# Mutating a nanobody against an Achromobacter tyrosine recombinase domain

The nanobody covers a surface of helices and adjoining loops on a Tyr recombinase domain-containing protein from Achromobacter. The patch mixes acidic side chains, hydrophobic residues and exposed backbone. All structures and outcomes here are computed, with binding predicted from a model's score for the interface rather than measured.

Target sequence: MSEVLQVVQHIDEHFNAIWRNYFEVAFFTGVRPSEQIALQWPRVDLSREQIRIDRALVRRHNKATKTYKSRDVDLQGPALEAIRRQRQLTFEPGGHVFLNPETGKPFVDTADAVRKVLRPTLAALGIREAALYAEHLPPPEA

Starting nanobody: QVQLQESGGGLVQPGGSLRLSCAASGTTLSRRIVGWYRQAPGKERELVASILNERATNYAESVEGRFTISRDNVKNTLYLQMNSLKPEDTAMYYCRDERTGSWGQGTQVTVSS

The predicted pose of the binder on its target:
């Protein structure tokens, strides 16, 4: 079993469906955390099995930030299934794909995913965090 | 200590109705993403209905139009009204609070003639 699948299964078992789906999308699409928390349902095209990445959270004033380039990212395998499951939890017209399970509202930063979920999971599984960043997660944005 | 207690399951004929309840203690269900899951024998557990907020609910395609999820914030209780029941709805039904990830013990729903 790959380390990614162990991480996802641990999160599903010890946290919740929102965090499980979040990390499956992260691992299997490679989108940046700031892009992922900004993703909204109008950018999800399930008929084409793609998401459009056209914005990122930059400071608390992200809604004023312009995305200077966009791209389409294919959803395959676990990421596609994760988006389908996530829709049943958080869909509303124009809403965010990922919501903070503590508040029910969009995330305001990327820190909780790493500090509260990923690091405890890696510690429980004995997996080095640097290996995931090198192979499965994009580097932090410059 | 978080506890979720499902009730209201039972045996009904096709076309019948049941109302499931999930009473919560040790956590508050208001303003939380909460839902009902079900698991039929030999199948994976699946989400059937969820409340995102007071005005946003989502349903699996297989139950849309027949099931209604609701929440009573005073009683701290989640409900699932199940109408026009079919044999395919036979399963153990669980509630889940997505903040804590907690599950209840489940309540059995059996739809058969």
């Amino acid at each position: 079993m790959s380390e990614v699948l162990q991480v996802v299964q641990h999160i599903d078992e010890h946290f919740n469906a929102i965090w499980r789906n979040y990390f499956e999308v992260a691992f299997f699409t490679g989108v940046r955390p700031s892009e992922q928390i900004a993703l909204q349902w109008p950018r999800v095209d399930l008929s084409r099995e793609q998401i459009r990445i056209d914005r990122a959270l930059v400071r608390r004033h992200n809604k004023a930030t312009k995305t200077y380039k966009s791209r389409d990212v294919d959803l395959q395998g676990p990421a596609l299934e994760a988006i389908r499951r996530q829709r049943q939890l958080t869909f509303e017209p124009g809403g965010h794909v990922f919501l903070n399970p503590e508040t029910g509202k969009p995330f305001v930063d990327t820190a909780d995913a790493v500090r509260k979920v990923l690091r405890p999971t890696l510690a429980a599984l004995g997996i080095r965090e640097a290996a995931l960043y090198a192979e499965h997660l994009p580097p932090p944005e410059a | 200590q978080v506890q979720l207690q499902e009730s209201g399951g039972g045996l009904v004929q096709p076309g019948g109705s049941l109302r499931l309840s999930c009473a919560a203690s040790g956590t508050t269900l208001s303003r939380r993403i909460v839902g009902w899951y079900r698991q039929a024998p030999g199948k994976e557990r699946e989400l059937v209905a969820s409340i995102l907020n007071e005005r946003a609910t989502n349903y699996a395609e297989s139950v849309e139009g027949r099931f209604t999820i609701s929440r009573d914030n005073v009683k701290n209780t989640l409900y699932l009204q199940m109408n026009s029941l079919k044999p395919e709805d036979t399963a153990m039904y669980y509630c889940r609070d997505e903040r804590t990830g907690s599950w209840g013990q489940g309540t059995q729903v059996t739809v058969s003639s």

Numbering is sequential along each chain, not by an antibody scheme. At the outset, the binder's CDR2 and framework L47 lie along target residues Q88 to E92, while CDR1 residue I33 meets target L99. CDR3 spans target D12, N16 and A17 and reaches target P101 and E102. Each step mutates the binder and is compared with the parent, the best design so far.

## Step 1: L52F, N53K, E98S

With L52F, N53K and E98S, the design ranks far lower than the parent. In the parent, L52 rests against target T90, E92 and L99, N53 hydrogen-bonds to target E92, and E98 bonds to target N16 and A17. The variant cannot be placed reliably, so its contacts are unknown.

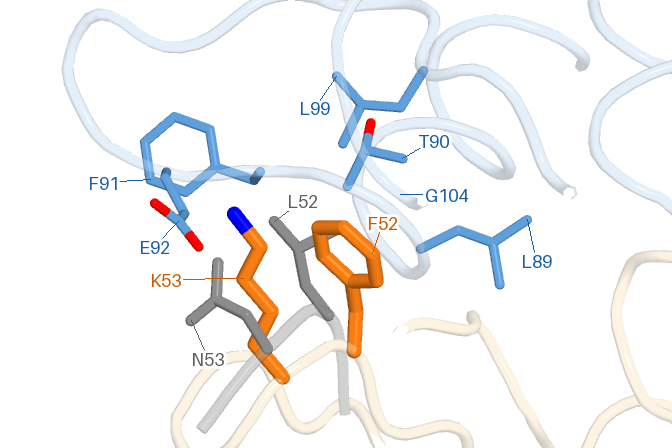
L52F and N53K near target T90, E92 and L99, with old side chains gray, new ones orange and target residues blue. Dashes in these pictures mark polar contacts in a single prediction; the text counts only contacts that most of the models share.

## Step 2: L52Y, E98Y, R99Y

The combination L52Y, E98Y and R99Y is far inferior by the score, and its position on the target is uncertain. Tyrosine cannot reproduce the salt bridge from R99 to target E102, and rings may crowd positions 52 and 98.

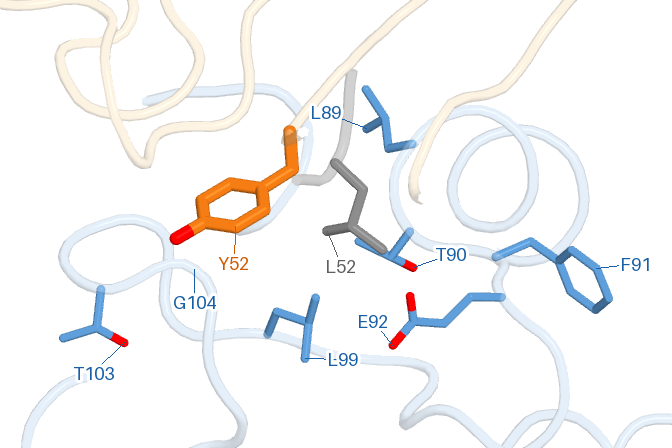
L52Y near target T90, E92 and L99, with the variant laid onto the parent's pose.

## Step 3: R31L, L52I, R55S

R31L, L52I and R55S together rank lower. I52 keeps the leucine's neighbors, and neither L31 nor S55 holds a contact. Although I33 and S50 gain contacts, N53 loses its hydrogen bond to target E92, which may explain the decline. The starting design remains the parent.

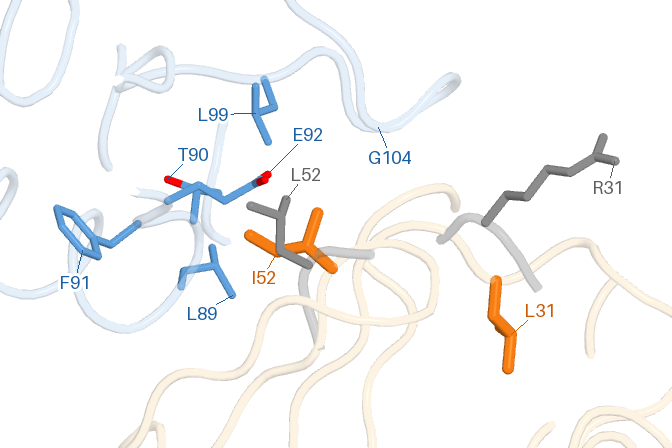
L52I and R31L, shown with target T90, E92 and L99.

## Step 4: R31N, N53R, T100S

The variant carrying R31N, N53R and T100S ranks higher and becomes the parent. Longer than asparagine and positively charged, R53 replaces the hydrogen bond to target E92 with a salt bridge and also bonds to the backbone of target G104. N31 makes no lasting contact, and S100, like the threonine, only grazes target F15. N53R is thus the likeliest contributor, though it is not tested alone.

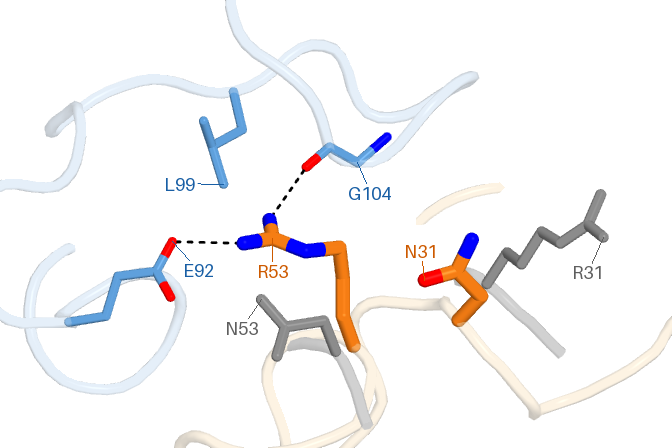
N53R and R31N, shown with target E92, L99 and G104.

## Step 5: S50W, R53I, R96Y

Introducing S50W, R53I and R96Y gives a far lower rank and no dependable binding mode. Isoleucine cannot make the polar bonds of R53, and R96 gives up the side chain that bonds to the backbone of target D12. Tryptophan may also be too large where S50 meets target Q88 and L89.

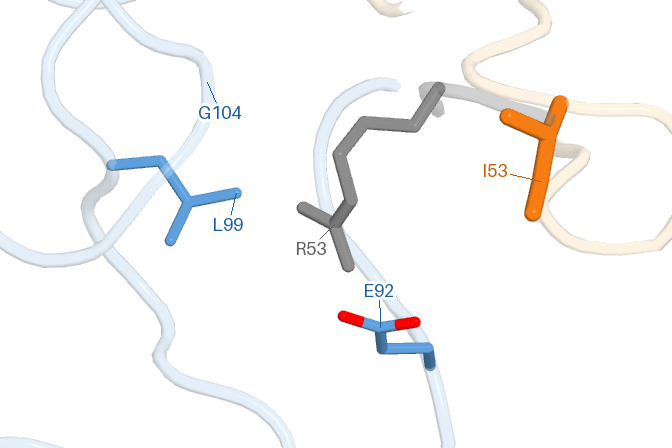
R53I near target E92 and G104, with the variant laid onto the parent's pose.

## Step 6: L52P, R96Q, G101P

L52P, R96Q and G101P leave the design far inferior by the score, with its placement unresolved. Glutamine lacks the reach of R96 toward target D12, and the prolines may distort CDR2 and CDR3 by restricting the backbone.

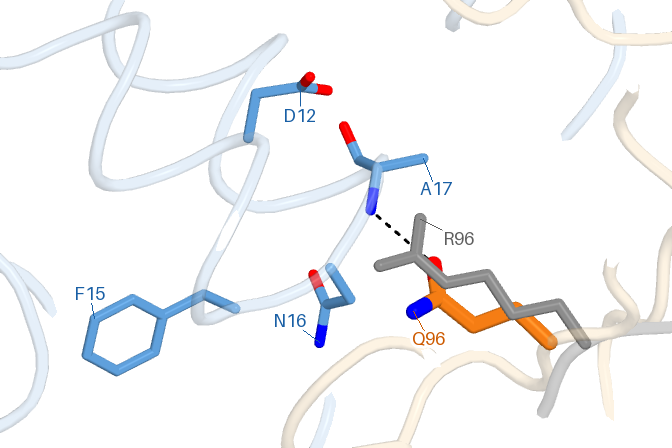
R96Q beside target D12, F15, N16 and A17.

## Step 7: A56R

A56R alone is superior by the score and is carried forward. Alanine only brushes target F91 and E92, whereas arginine lies against E92. No salt bridge appears in this model, but added contact and positive charge beside an acid plausibly account for the gain.

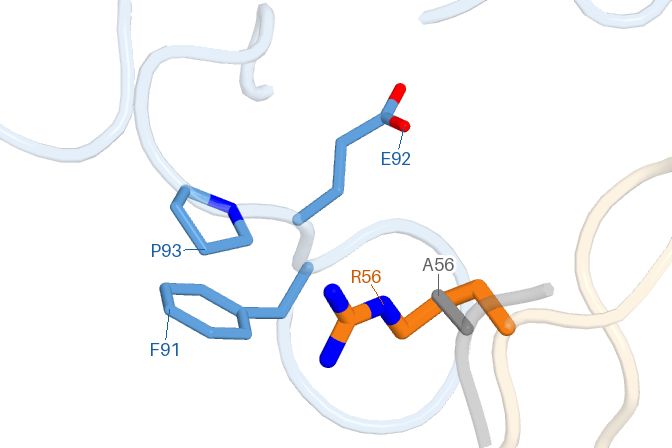
A56R beside target F91, E92 and P93.

## Step 8: R56K, N58Y, R96K

With R56K, N58Y and R96K, the design ranks far below the parent and no convincing complex emerges. The lysines preserve charge but lack arginine's broad hydrogen-bonding group, while tyrosine replaces the compact amide that bonds to the backbone of target F91. Any of these could be responsible.

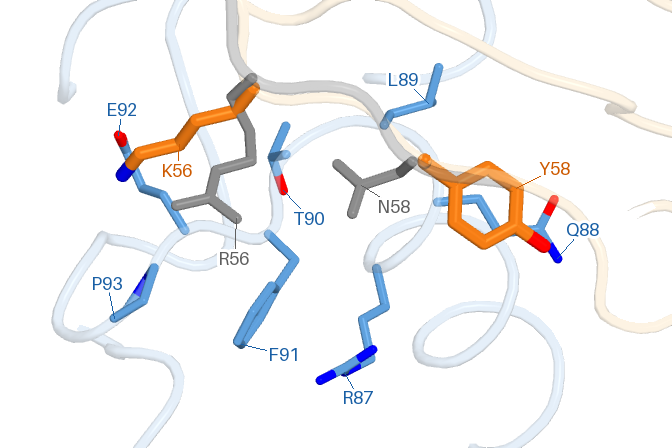
N58Y and R56K near target Q88, F91 and E92, with the variant laid onto the parent's pose.

## Step 9: S50F, L52F, R99D

The set S50F, L52F and R99D also ranks far lower, without a trustworthy pose. In the parent's arrangement, the rings would have to fit against target Q88 to E92, and aspartate would face target E102 with a like charge.

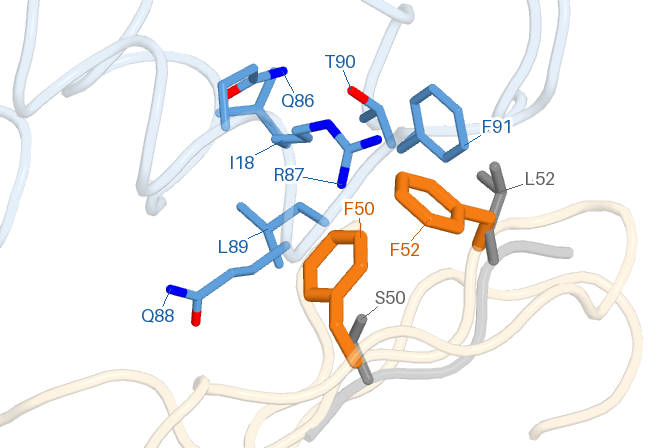
L52F and S50F near target Q88, L89 and T90, with the variant laid onto the parent's pose.

## Step 10: N58S, Y59D, G101D

N58S, Y59D and G101D produce a far inferior design by the score. The shorter S58 loses the bond to the backbone of target F91 and, like D59, only skims target Q88. D101 sits near target E13, a possible repulsion. Despite new contacts elsewhere, R56 leaves target E92 and R96 leaves target D12 and N16, suggesting disruption across the interface.

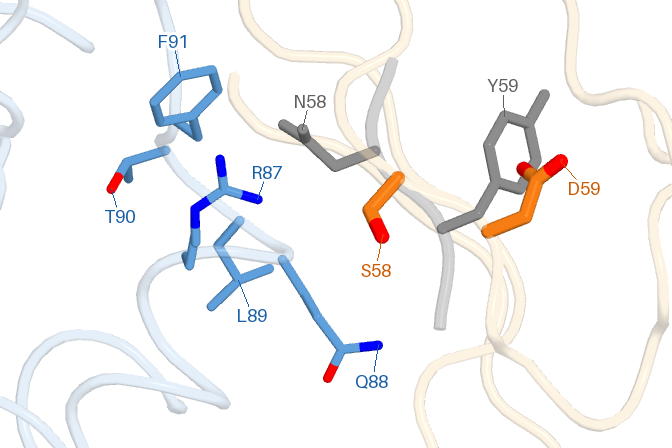
N58S and Y59D beside target Q88, L89 and F91.

## Step 11: V34M, R55D, E98Q

Combining V34M, R55D and E98Q ranks higher and supplies the new parent. Positions 34 and 55 make no stable target contact before or after. Q98 keeps the glutamate's hydrogen bonds to target N16 and A17 and its contact with L89, and now also rests against N16. A neutral amide may suit this spot better than an acid.

Elsewhere, R56 forms a salt bridge with target E92, I33 reaches target I18, and S50 bonds to the backbone of target L89. L52 loses contact with target L99, and N58 with target Q88. The gain cannot be assigned to one mutation.

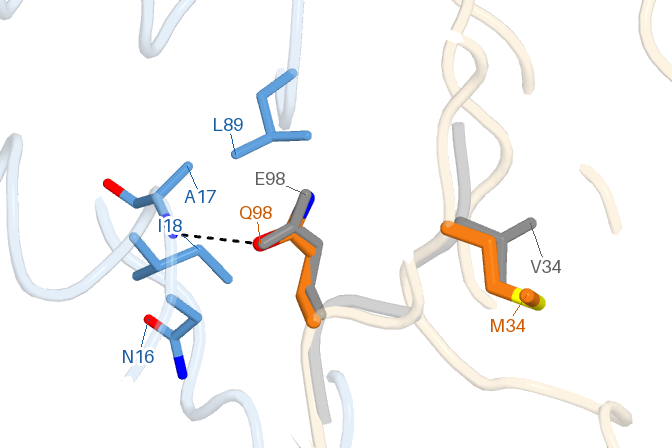
E98Q and V34M, shown with target N16, A17, I18 and L89.

## Step 12: R56H, N58G, Q98Y

After R56H, N58G and Q98Y, the rank is far lower and the docking uncertain. Mostly neutral histidine is a poor substitute in the salt bridge to target E92, glycine has no side chain to offer target F91, and tyrosine may crowd target N16 and L89.

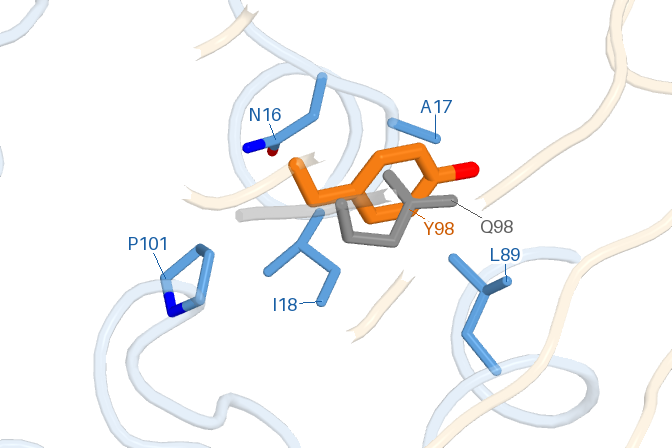
Q98Y beside target N16, A17 and L89.

## Step 13: M34V, E54G, Q98E

M34V, E54G and Q98E are inferior by the score. E98 keeps the hydrogen bonds but no longer rests against target N16, and positions 34 and 54 stay off the interface. I33 loses target I18, while R53 loses target E92 and G104 and approaches the like-charged target K105. The contacts do not show which mutation displaces R53.

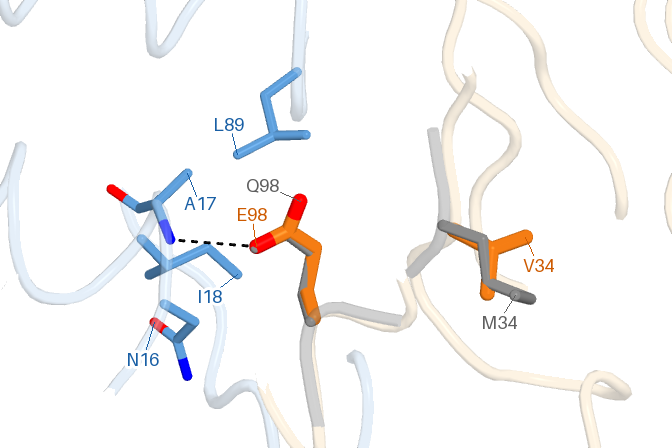
Q98E and M34V, shown with target N16, A17, I18 and L89.

## Step 14: S50G, R53V, R99P

The design with S50G, R53V and R99P ranks far lower. G50 loses the bonds to the backbone of target Q88 and L89. V53 touches target G104 and P99 touches target P101, but the salt bridges to target E92 and E102 from these positions are gone. Nonpolar contact apparently does not compensate for the polar bonds.

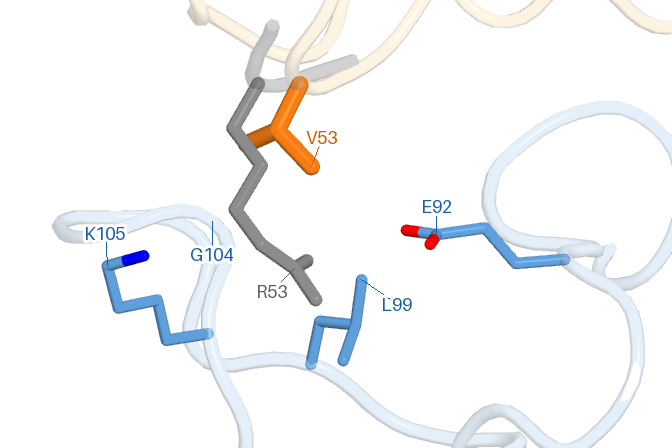
R53V beside target E92, G104 and K105.

## Step 15: R53N, Q98H, S100Y

R53N, Q98H and S100Y prove far inferior by the score, with no well-defined pose. Asparagine gives up the salt bridge to target E92, but the starting design accommodates it. The rings introduced near target N16 and F15 are therefore the likelier cause of the lost pose.

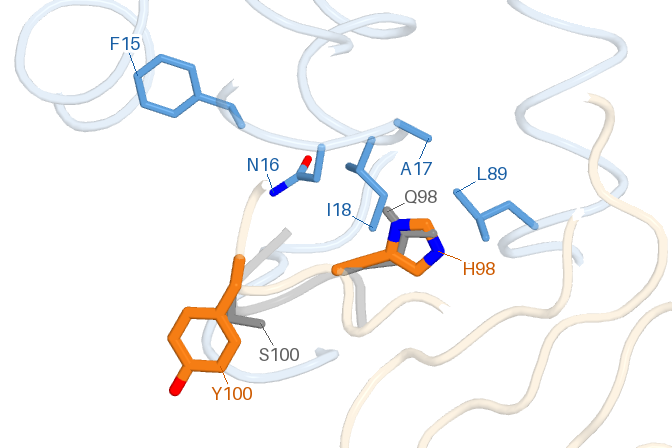
Q98H and S100Y near target F15, N16 and A17.

## Step 16: Q98E, R99Y, S100T

A lower rank follows Q98E, R99Y and S100T. Y99 still lies against target P101 and E102 but forms no salt bridge, and T100 remains marginal at target F15. R96 loses a salt bridge to target D12, and R53 again leaves E92 for the vicinity of K105 on the target. Q98E is shared with step 13, which hints, without proof, that glutamine helps settle the interface.

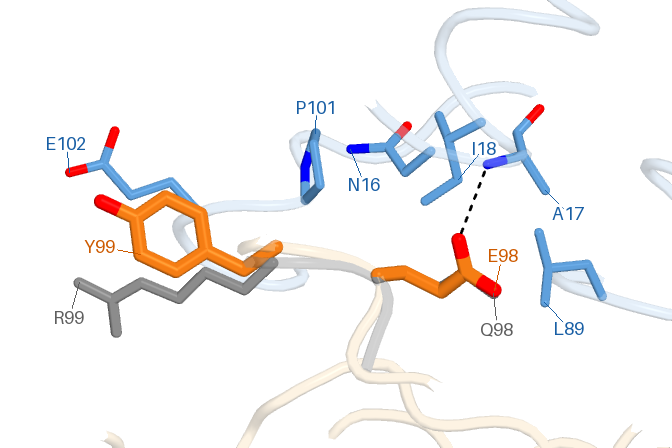
Q98E and R99Y near target N16, A17, P101 and E102.

## Step 17: Q98M

Q98M by itself ranks far lower, and the model no longer locates the binder with confidence. Methionine is similar in size to glutamine but lacks its polar tip. Since both glutamine and glutamate bond to the backbone of target A17, this site probably needs a hydrogen-bonding side chain of that length.

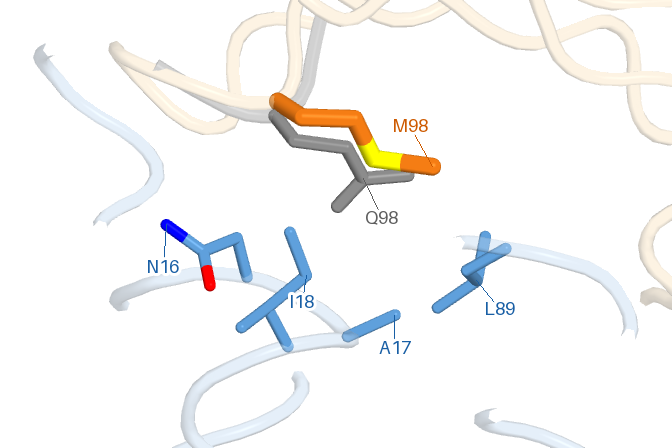
Q98M beside target N16, A17, I18 and L89.

## Step 18: S50T, R56I, N58S

With S50T, R56I and N58S, the design is far inferior by the score and adopts a different pose. T50 and S58 hydrogen-bond to target Q76, and I56 is in slight contact with target S2 and F28. These replace the parent's bonds to target Q88, L89, F91 and E92, suggesting that those bonds help fix the binder's position.

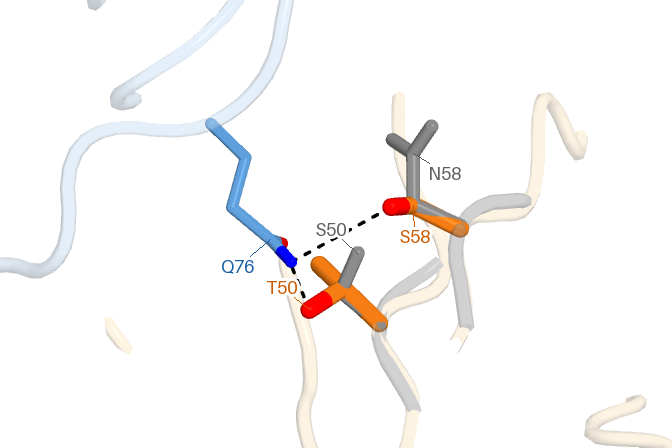
N58S and S50T near target Q76, with the old binder laid onto the new pose.

## The resulting design

The best design comes from step 11 and carries R31N, V34M, N53R, R55D, A56R, E98Q and T100S. It ranks far higher than the start, and its interface is predicted with confidence.

Final nanobody: QVQLQESGGGLVQPGGSLRLSCAASGTTLSNRIMGWYRQAPGKERELVASILREDRTNYAESVEGRFTISRDNVKNTLYLQMNSLKPEDTAMYYCRDQRSGSWGQGTQVTVSS

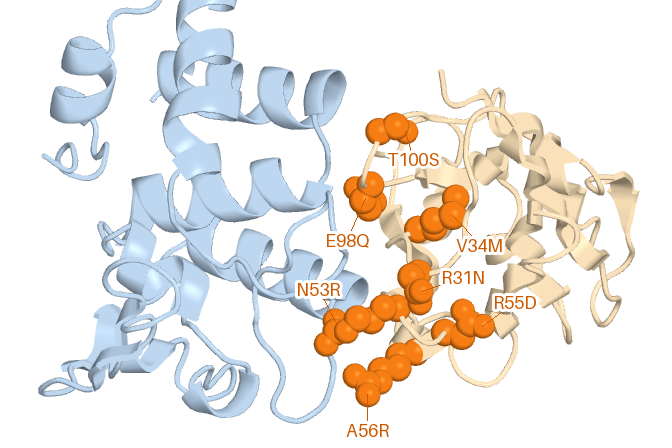
The whole final complex, with the target pale blue, the binder pale orange and side chains that differ from the start as orange spheres.

## What this target wants from a binder

The predictions favor arginines facing the target's acids: binder R53 and R56 at E92, R96 at D12, and R99 at E102. They also favor polar side chains that reach exposed target backbone, with binder S50 at Q88 and L89, N58 at F91, and Q98 at A17. Aliphatic binder residues I33, L47 and L52 cover the surface around target I18, L89, T90 and L99.

Only A56R and Q98M are tested singly, so the evidence is firmest for arginine at binder position 56 and against methionine at 98. More tentatively, the predictions argue against removing the interface arginines, placing aromatic rings at binder positions 50, 52, 58 or 98, introducing prolines into the contact loops, and setting acidic side chains opposite the target's own.